The target, a SpoIIAA-like protein from Eubacteriales: MRDAQNNVIIRESFSMAFQGGEIWFCQLDALYEEKELVMEKFHKDMDSIRRPSATGLVGINLNQTAVDREMAAEIANRLIEFEKLRRVVFVGVNRKIKHVIKKQLSHSGKTIGFLYTFIEDFEKAKLWLVGKQ

The starting binder, a nanobody (VHH): EVQLVESGGGLVQPGGSLTLSCAASAFNVRYWLMAWYRQAPGKKRELVAGIDVWGTTRYDDSVKGRFTISRDNAKNSVYLQMNSLRAEDTAVYYCARARYSNFDAALGVWGQGTLVTVSS

The predicted pose of the binder on its target:
Amino acid sequence: MRDAQNNVIIRESFSMAFQGGEIWFCQLDALYEEKELVMEKFHKDMDSIRRPSATGLVGINLNQTAVDREMAAEIANRLIEFEKLRRVVFVGVNRKIKHVIKKQLSHSGKTIGFLYTFIEDFEKAKLWLVGKQ
Amino acid sequence: EVQLVESGGGLVQPGGSLTLSCAASAFNVRYWLMAWYRQAPGKKRELVAGIDVWGTTRYDDSVKGRFTISRDNAKNSVYLQMNSLRAEDTAVYYCARARYSNFDAALGVWGQGTLVTVSS
Repeated sequence: MRDAQNNVIIRESFSMAFQGGEIWFCQLDALYEEKELVMEKFHKDMDSIRRPSATGLVGINLNQTAVDREMAAEIANRLIEFEKLRRVVFVGVNRKIKHVIKKQLSHSGKTIGFLYTFIEDFEKAKLWLVGKQ
Repeated sequence: EVQLVESGGGLVQPGGSLTLSCAASAFNVRYWLMAWYRQAPGKKRELVAGIDVWGTTRYDDSVKGRFTISRDNAKNSVYLQMNSLRAEDTAVYYCARARYSNFDAALGVWGQGTLVTVSS
């Protein structure tokens, strides 16, 4: 993975057990204006998910990361292609980007197989993923 | 629907040149690792050239200096310029949206292929 060197700390995406479920977080936070890094990391992380087949609880953490409309649409497109998702939570997206994601997911064709929402608080996002809202 | 459509293949003499094109739909080539692979008869599919989201290119040693991969984000297309063609370059050429995985990046989305035949 190429990094932006001095001003960016790249955090590993991770899975964890949480309240009877297994959740996975794609850590794309604090990447600021590094658009290529964000998209490369996102696609690599989505390719690398290793978790029990019984869970599809995914968080996309974009806090403190600039996302433009093209990036938001591409993130949504990739999630549509991804099998076995049940719930997706987006953390740290602004209102414009929220709208783009919603539009892309609703216009993708007939069948997204997952519920999704937008939550700012990381702990509340974890609760929502496992059905605790 | 995600699609990749290759074109530009054909019959060419040794030393000749061809440009292969790959048109993508339903995703942006700008944000993906894109690649050209080839498969000769009786051989396994092998990586020829790749271009990452940074614009950094990679080439198989057998084509370095002769082939150039490029990307045009405005046309959502990827190209392979092939110069100084040799008989061993004969193969079906595939455009791919590559995946980074710990196990095999070659299992991405593929086009249908375009045949390149280098023969007298």

The site was a largely acidic, helical surface. With each chain numbered sequentially, not by an antibody scheme, the binder's CDR1 lay against target Met39, His43, Glu70, Met71, Glu74 and Arg78. CDR2 met target Arg2, Glu36, Leu37 and Glu40, while CDR3 reached target Glu40, Lys44, Asp47 and Glu81.

All structures and binding outcomes here were computed predictions, not measurements. Each variant was compared with its parent, the best design up to that point.

## Variant 1: F27R+N28S+V53N

F27R+N28S+V53N was of interest because it impaired predicted binding. In the parent, Phe27 grazed target Glu74, Asn28 made a backbone hydrogen bond to that glutamate, and Val53 rested against target Glu36 and Glu40. The variant could not be placed reliably, and no single substitution could be blamed.

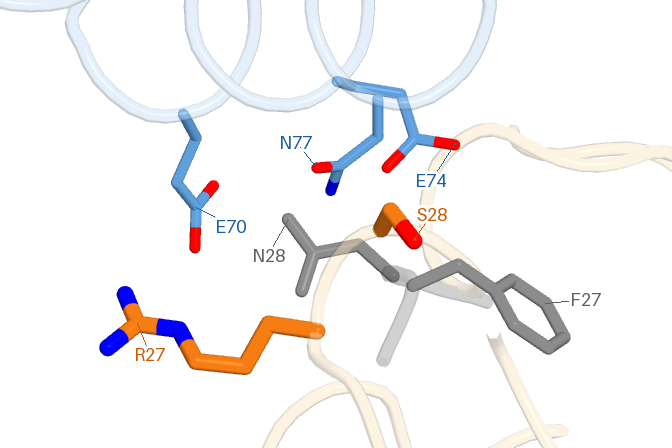
N28S and F27R overlaid on the parent's pose near target Glu70, Glu74 and Asn77, with old side chains gray, new ones orange and target residues blue. Dashes in these pictures mark polar contacts in a single prediction; some don't hold up in repeat predictions, and the text doesn't count them.

## Variant 2: R30E

Once R30E was made, binding was expected to decrease relative to the parent. Binder Arg30 had formed a salt bridge with target Glu70. No dependable pose emerged, but reversing the charge plausibly turned that attraction into repulsion.

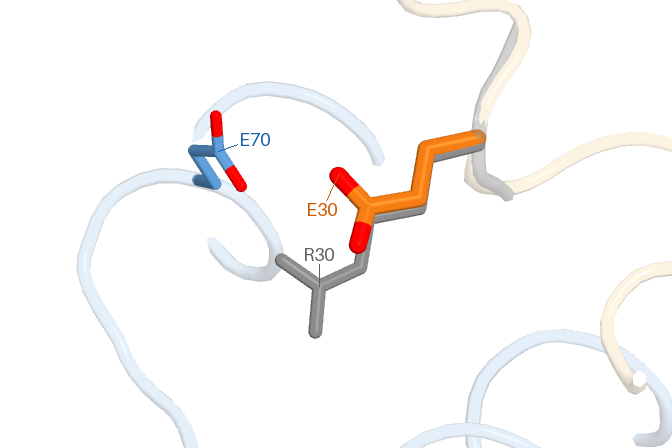
R30E overlaid on the parent's pose beside target Glu70.

## Variant 3: W32Y

Here W32Y kept predicted binding about steady. Binder Trp32 had hydrogen bonded to target His43 and Glu74 and leaned on His43 and Arg78. Tyrosine retained the His43 packing and the Glu74 bond, suggesting that a smaller aromatic hydrogen bond donor could do the essential work. The parent kept tryptophan.

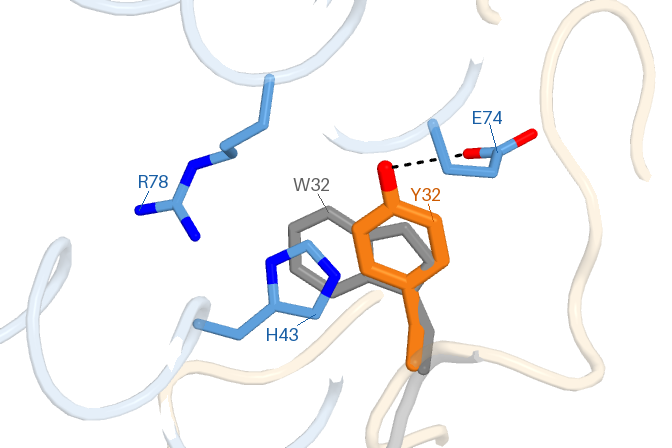
W32Y among target His43, Glu74 and Arg78.

## Variant 4: S101G

S101G merited a look because it weakened modelled binding. Binder Ser101 had only brushed target Asp47, and the variant had no reliable pose, so contacts explained little. Glycine may have made CDR3 too flexible.

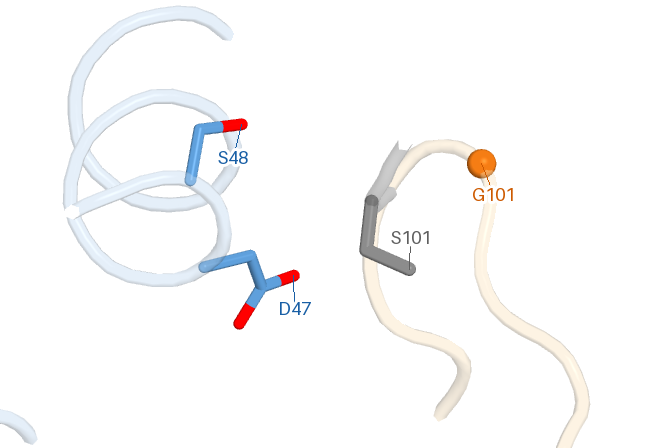
S101G superimposed on the parent's pose near target Asp47 and Ser48.

## Variant 5: R30Y

With R30Y in place, binding was expected to fall below the parent's. The binder's placement became uncertain, and a neutral tyrosine could not have kept the salt bridge to target Glu70. Together with R30E, this suggested that positive charge mattered here.

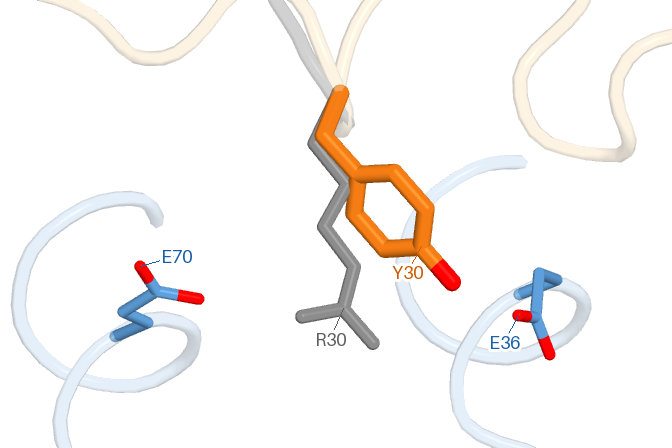
R30Y set on the parent's pose with target Glu36 and Glu70.

## Variant 6: F103V

Here F103V lowered predicted binding. Binder Phe103 had made no lasting contact with the target, and the variant lacked a trustworthy pose, leaving the loss unexplained. The ring may have supported the shape of CDR3.

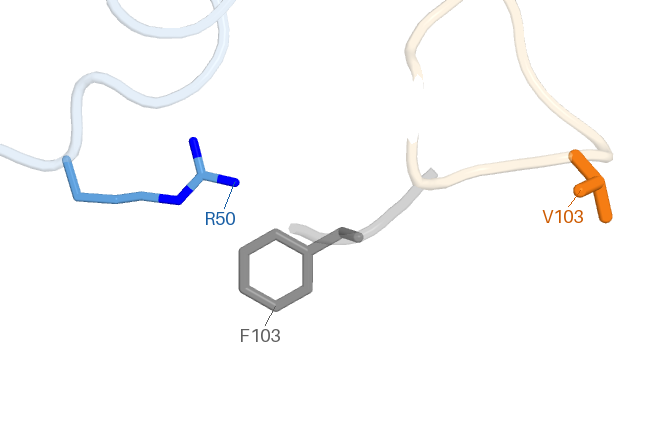
F103V overlaid on the parent's pose, with target Arg50.

## Variant 7: W32R+V53T+A98V

W32R+V53T+A98V was notable for reducing computed binding. It removed the binder's aromatic ring beside target His43 and Arg78 and put a hydroxyl on the side chain facing Glu36 and Glu40. Binder Ala98 had had no consistent target partner. No pose was well supported, and the three effects could not be separated.

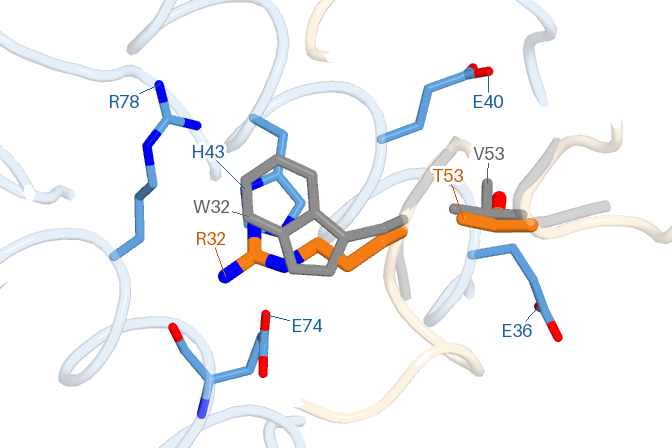
W32R and V53T on the parent's pose, with target Glu36, Glu40, His43, Glu74 and Arg78.

## Variant 8: R30G+Y31P+V53A

Once R30G+Y31P+V53A was introduced, binding was expected to decline. Binder Tyr31 had nestled among target Met39, Glu70, Met71 and Glu74, hydrogen bonding to Glu70 and, through the backbone, to His43. Proline probably could not replace it, but the binder also lost Arg30's charge and part of Val53's bulk. No convincing pose remained.

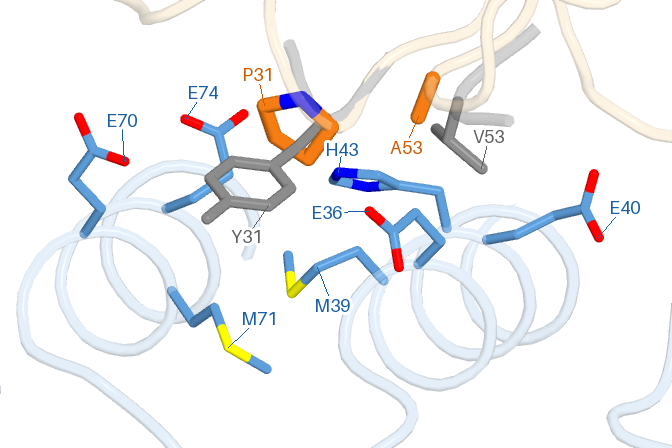
Y31P and V53A on the parent's pose, with target residues including Met39, Glu40, His43 and Met71.

## Variant 9: W54T

Here W54T raised predicted binding. Binder Trp54 had covered target Arg2, Glu36 and Leu37 and hydrogen bonded to Glu40, whereas threonine simply lay against Glu40. That glutamate gained packing from binder Asp52 and a backbone hydrogen bond from Val53. Binder Leu33 reached target His43, although binder Tyr100 lost its packing against target Glu40 and Lys44. The smaller residue perhaps let CDR2 settle closer. This variant became the parent.

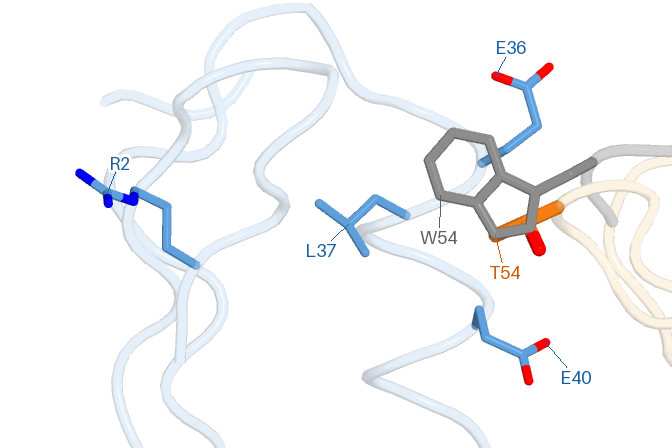
W54T with target Arg2, Glu36, Leu37 and Glu40.

## Variant 10: S101F

S101F deserved attention because it severely impaired modelled binding. In the new parent, Ser101 touched target Lys44 and held Asp47 through backbone and side-chain hydrogen bonds. Phenylalanine gave no reliable pose. Like glycine, it lacked the hydroxyl, and its bulk may have added crowding.

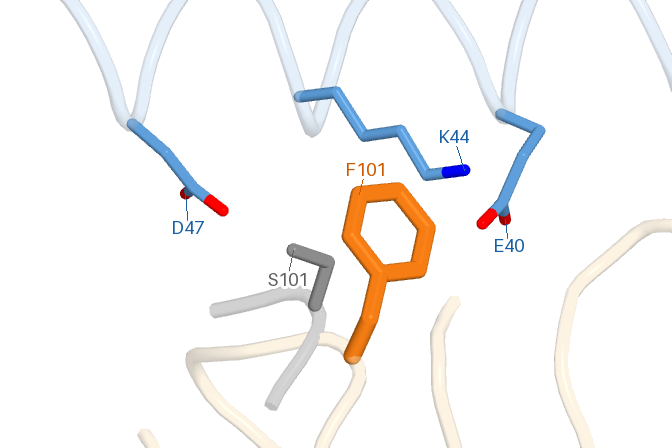
S101F overlaid on the parent's pose near target Glu40, Lys44 and Asp47.

## Variant 11: A26L+F27L+V53Y

With A26L+F27L+V53Y, binding was expected to drop far below the parent's. Binder Ala26 and Phe27 had made little or no target contact, while Val53 fitted against target Glu36, Met39 and Glu40. Tyrosine may have been too large there, though three substitutions and an uncertain pose left the cause open.

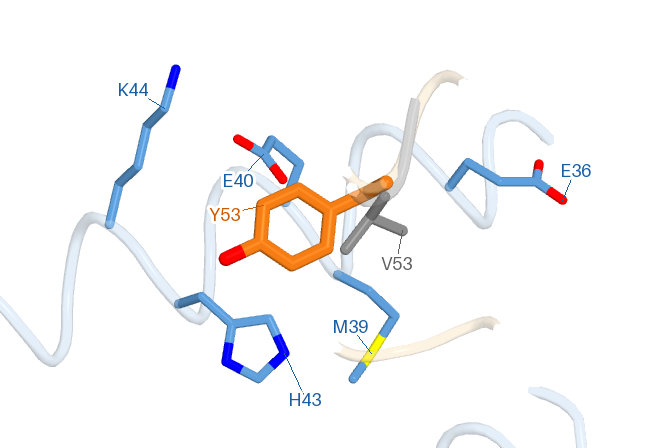
V53Y on the parent's pose among target Glu36, Met39, Glu40, His43 and Lys44.

## Variant 12: W32R

Here W32R sharply lowered predicted binding. The parent's Trp32 lay against target His43, Glu74, Asn77 and Arg78 and hydrogen bonded to Glu74. The variant could not be placed with confidence. Losing the ring and bringing positive charge near target Arg78 were both plausible costs.

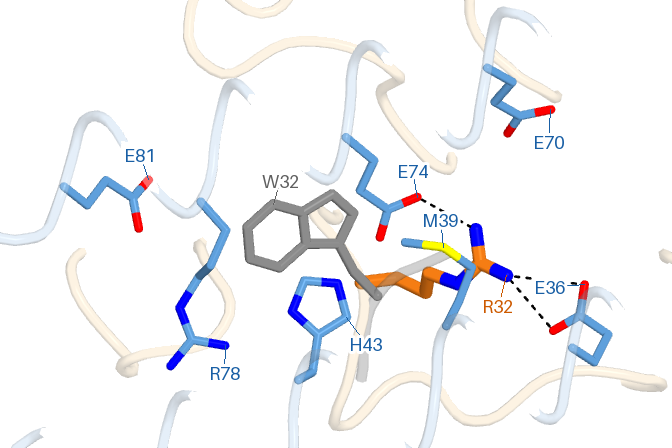
W32R with target residues including His43, Glu74, Arg78 and Glu81.

## Variant 13: F27N+W32L+V53N

F27N+W32L+V53N was worth noting because it greatly weakened computed binding. Leucine at binder position 32 could not donate the hydrogen bond to target Glu74, and asparagines replaced both the closely packed Val53 and the peripheral Phe27. No dependable pose emerged, and any of the three may have contributed.

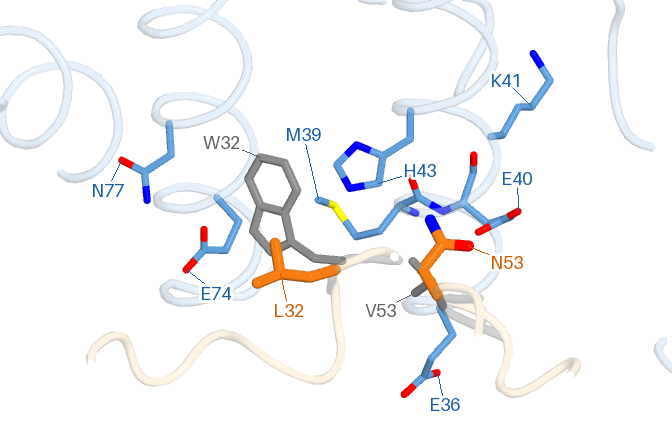
V53N and W32L on the parent's pose, with target residues including Glu36, Glu40, His43 and Glu74.

## Variant 14: W32D

Once W32D was made, binding was expected to decrease steeply. The pose was unresolved, but aspartate would have offered little packing surface and a negative charge near target Glu74. This fitted a preference for an aromatic donor at binder position 32.

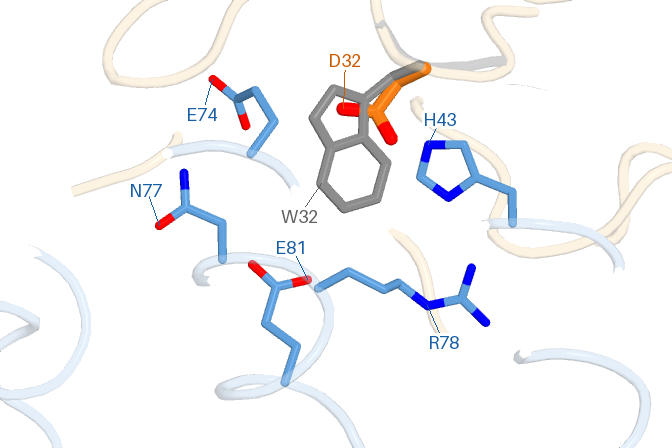
W32D on the parent's pose with target His43, Glu74, Asn77, Arg78 and Glu81.

## Variant 15: A105E

Here A105E greatly raised predicted binding. Neither alanine nor glutamate held a consistent target contact. Elsewhere, binder Leu107 gained packing against target Glu81, binder Arg97 lost its salt bridge to that residue, and binder Tyr31 lost a hydrogen bond to target Asp68. These shifts did not explain so large a gain, though longer-range attraction to target Arg50 was possible. This variant became the parent, carrying W54T+A105E.

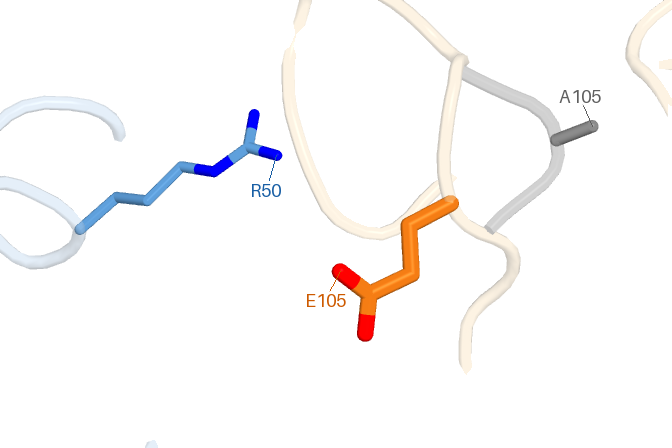
A105E shown with target Arg50.

## Variant 16: R99Y

R99Y was of interest because it strongly impaired modelled binding. Binder Arg99 had made a backbone hydrogen bond to target Arg78, despite their like charges, and had bonded to the backbone of Glu81. The variant adopted a different pose, with its Tyr99 against target Ala73, so arginine may have helped to orient this parent.

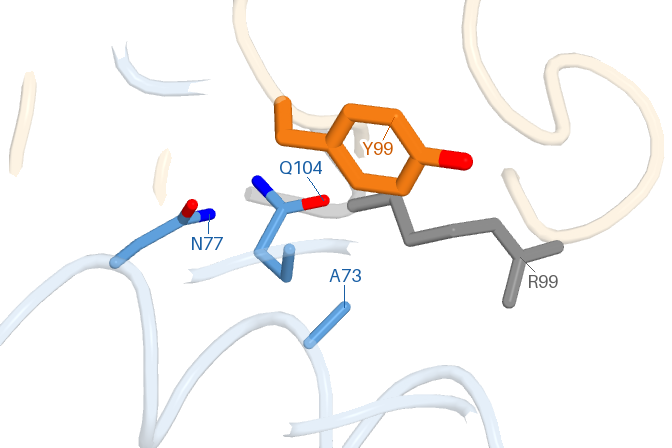
R99Y with the old binder overlaid on the new pose, near target Ala73, Asn77 and Gln104.

## Variant 17: T54W+R58Y+R99Y

With T54W+R58Y+R99Y, binding was expected to increase over the parent's. Where binder Thr54 had touched only target Glu40, the restored tryptophan spanned Glu36, Leu37 and Glu40, hydrogen bonding to the last. Binder Tyr99 now lay against target Asp47, Arg50 and Arg78, while binder position 58 had no lasting target contact before or after.

Binder Arg97 regained its salt bridge to target Glu81, although binder Leu33, Asp52 and Val53 each lost a packing contact. Since R99Y alone had been harmful, its effect apparently depended on its companions, and no one substitution could take the credit. All three were carried forward.

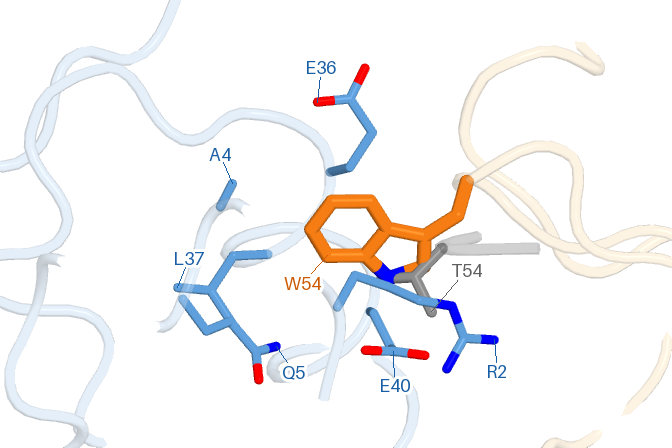
T54W with target residues including Arg2, Glu36, Leu37 and Glu40.

## Variant 18: Y99A+Y100W+L107K

Here Y99A+Y100W+L107K lowered predicted binding by a wide margin. Binder Ala99 only grazed target Asp47, whereas Trp100 kept the contacts of the tyrosine it replaced. Binder Leu107 had rested on target Arg78 and Glu81, but lysine sat near the like-charged target Arg50. Binder Ser101 also lost its hold on target Asp47. Lost packing and charge repulsion were the likeliest causes, though neither was isolated.

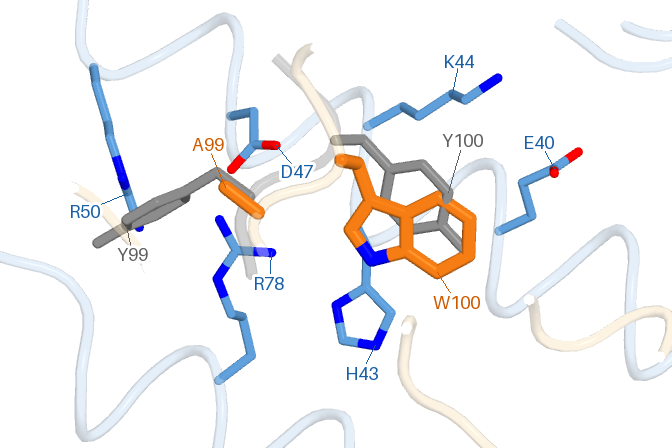
Y100W and Y99A with target Glu40, His43, Lys44, Asp47, Arg50 and Arg78.

## The resulting design

Variant 17 ranked highest, with predicted binding far above that of the start, from which it differed by R58Y+R99Y+A105E.

Its sequence: EVQLVESGGGLVQPGGSLTLSCAASAFNVRYWLMAWYRQAPGKKRELVAGIDVWGTTYYDDSVKGRFTISRDNAKNSVYLQMNSLRAEDTAVYYCARAYYSNFDEALGVWGQGTLVTVSS

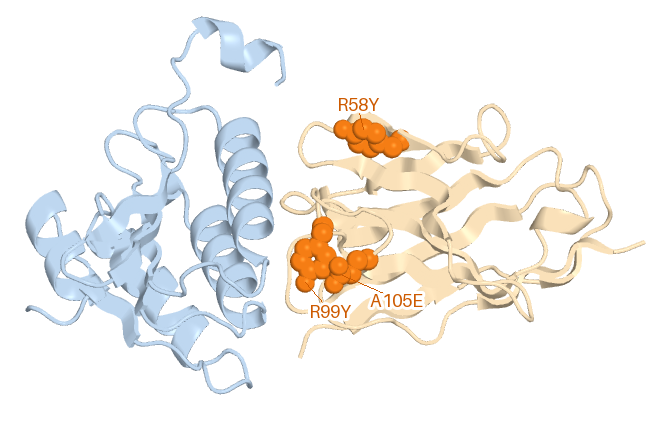
The whole final complex, with the target pale blue, the binder pale orange and side chains that differ from the start as orange spheres.

## What the predictions favored

The predictions favored aromatic packing in CDR1, with binder Tyr31 against target Met39 and Met71, and tryptophan or tyrosine at binder position 32 to meet target His43 and hydrogen bond to Glu74. In CDR2, compact Val53 suited target Glu36 and Glu40, though it was never substituted alone. Binder position 54 accepted threonine or tryptophan, depending on context.

In CDR3, the favored arrangement placed Tyr99, Tyr100 and a small, hydroxyl-bearing Ser101 around target Asp47, with binder Leu107 against target Arg78 and Glu81. Salt bridges in the final design joined binder Arg97 to target Glu81 and binder Glu105 to target Arg50. The binder's Tyr99 was favored only alongside Trp54 and Tyr58.

On the binder, the predictions argued against charged residues at 32, glycine or phenylalanine at 101, valine in place of Phe103, and trimming position 99 while adding positive charge at 107. They also preferred arginine at 30 to glutamate or tyrosine, although in the final design it sat near target Lys35 without its original salt bridge.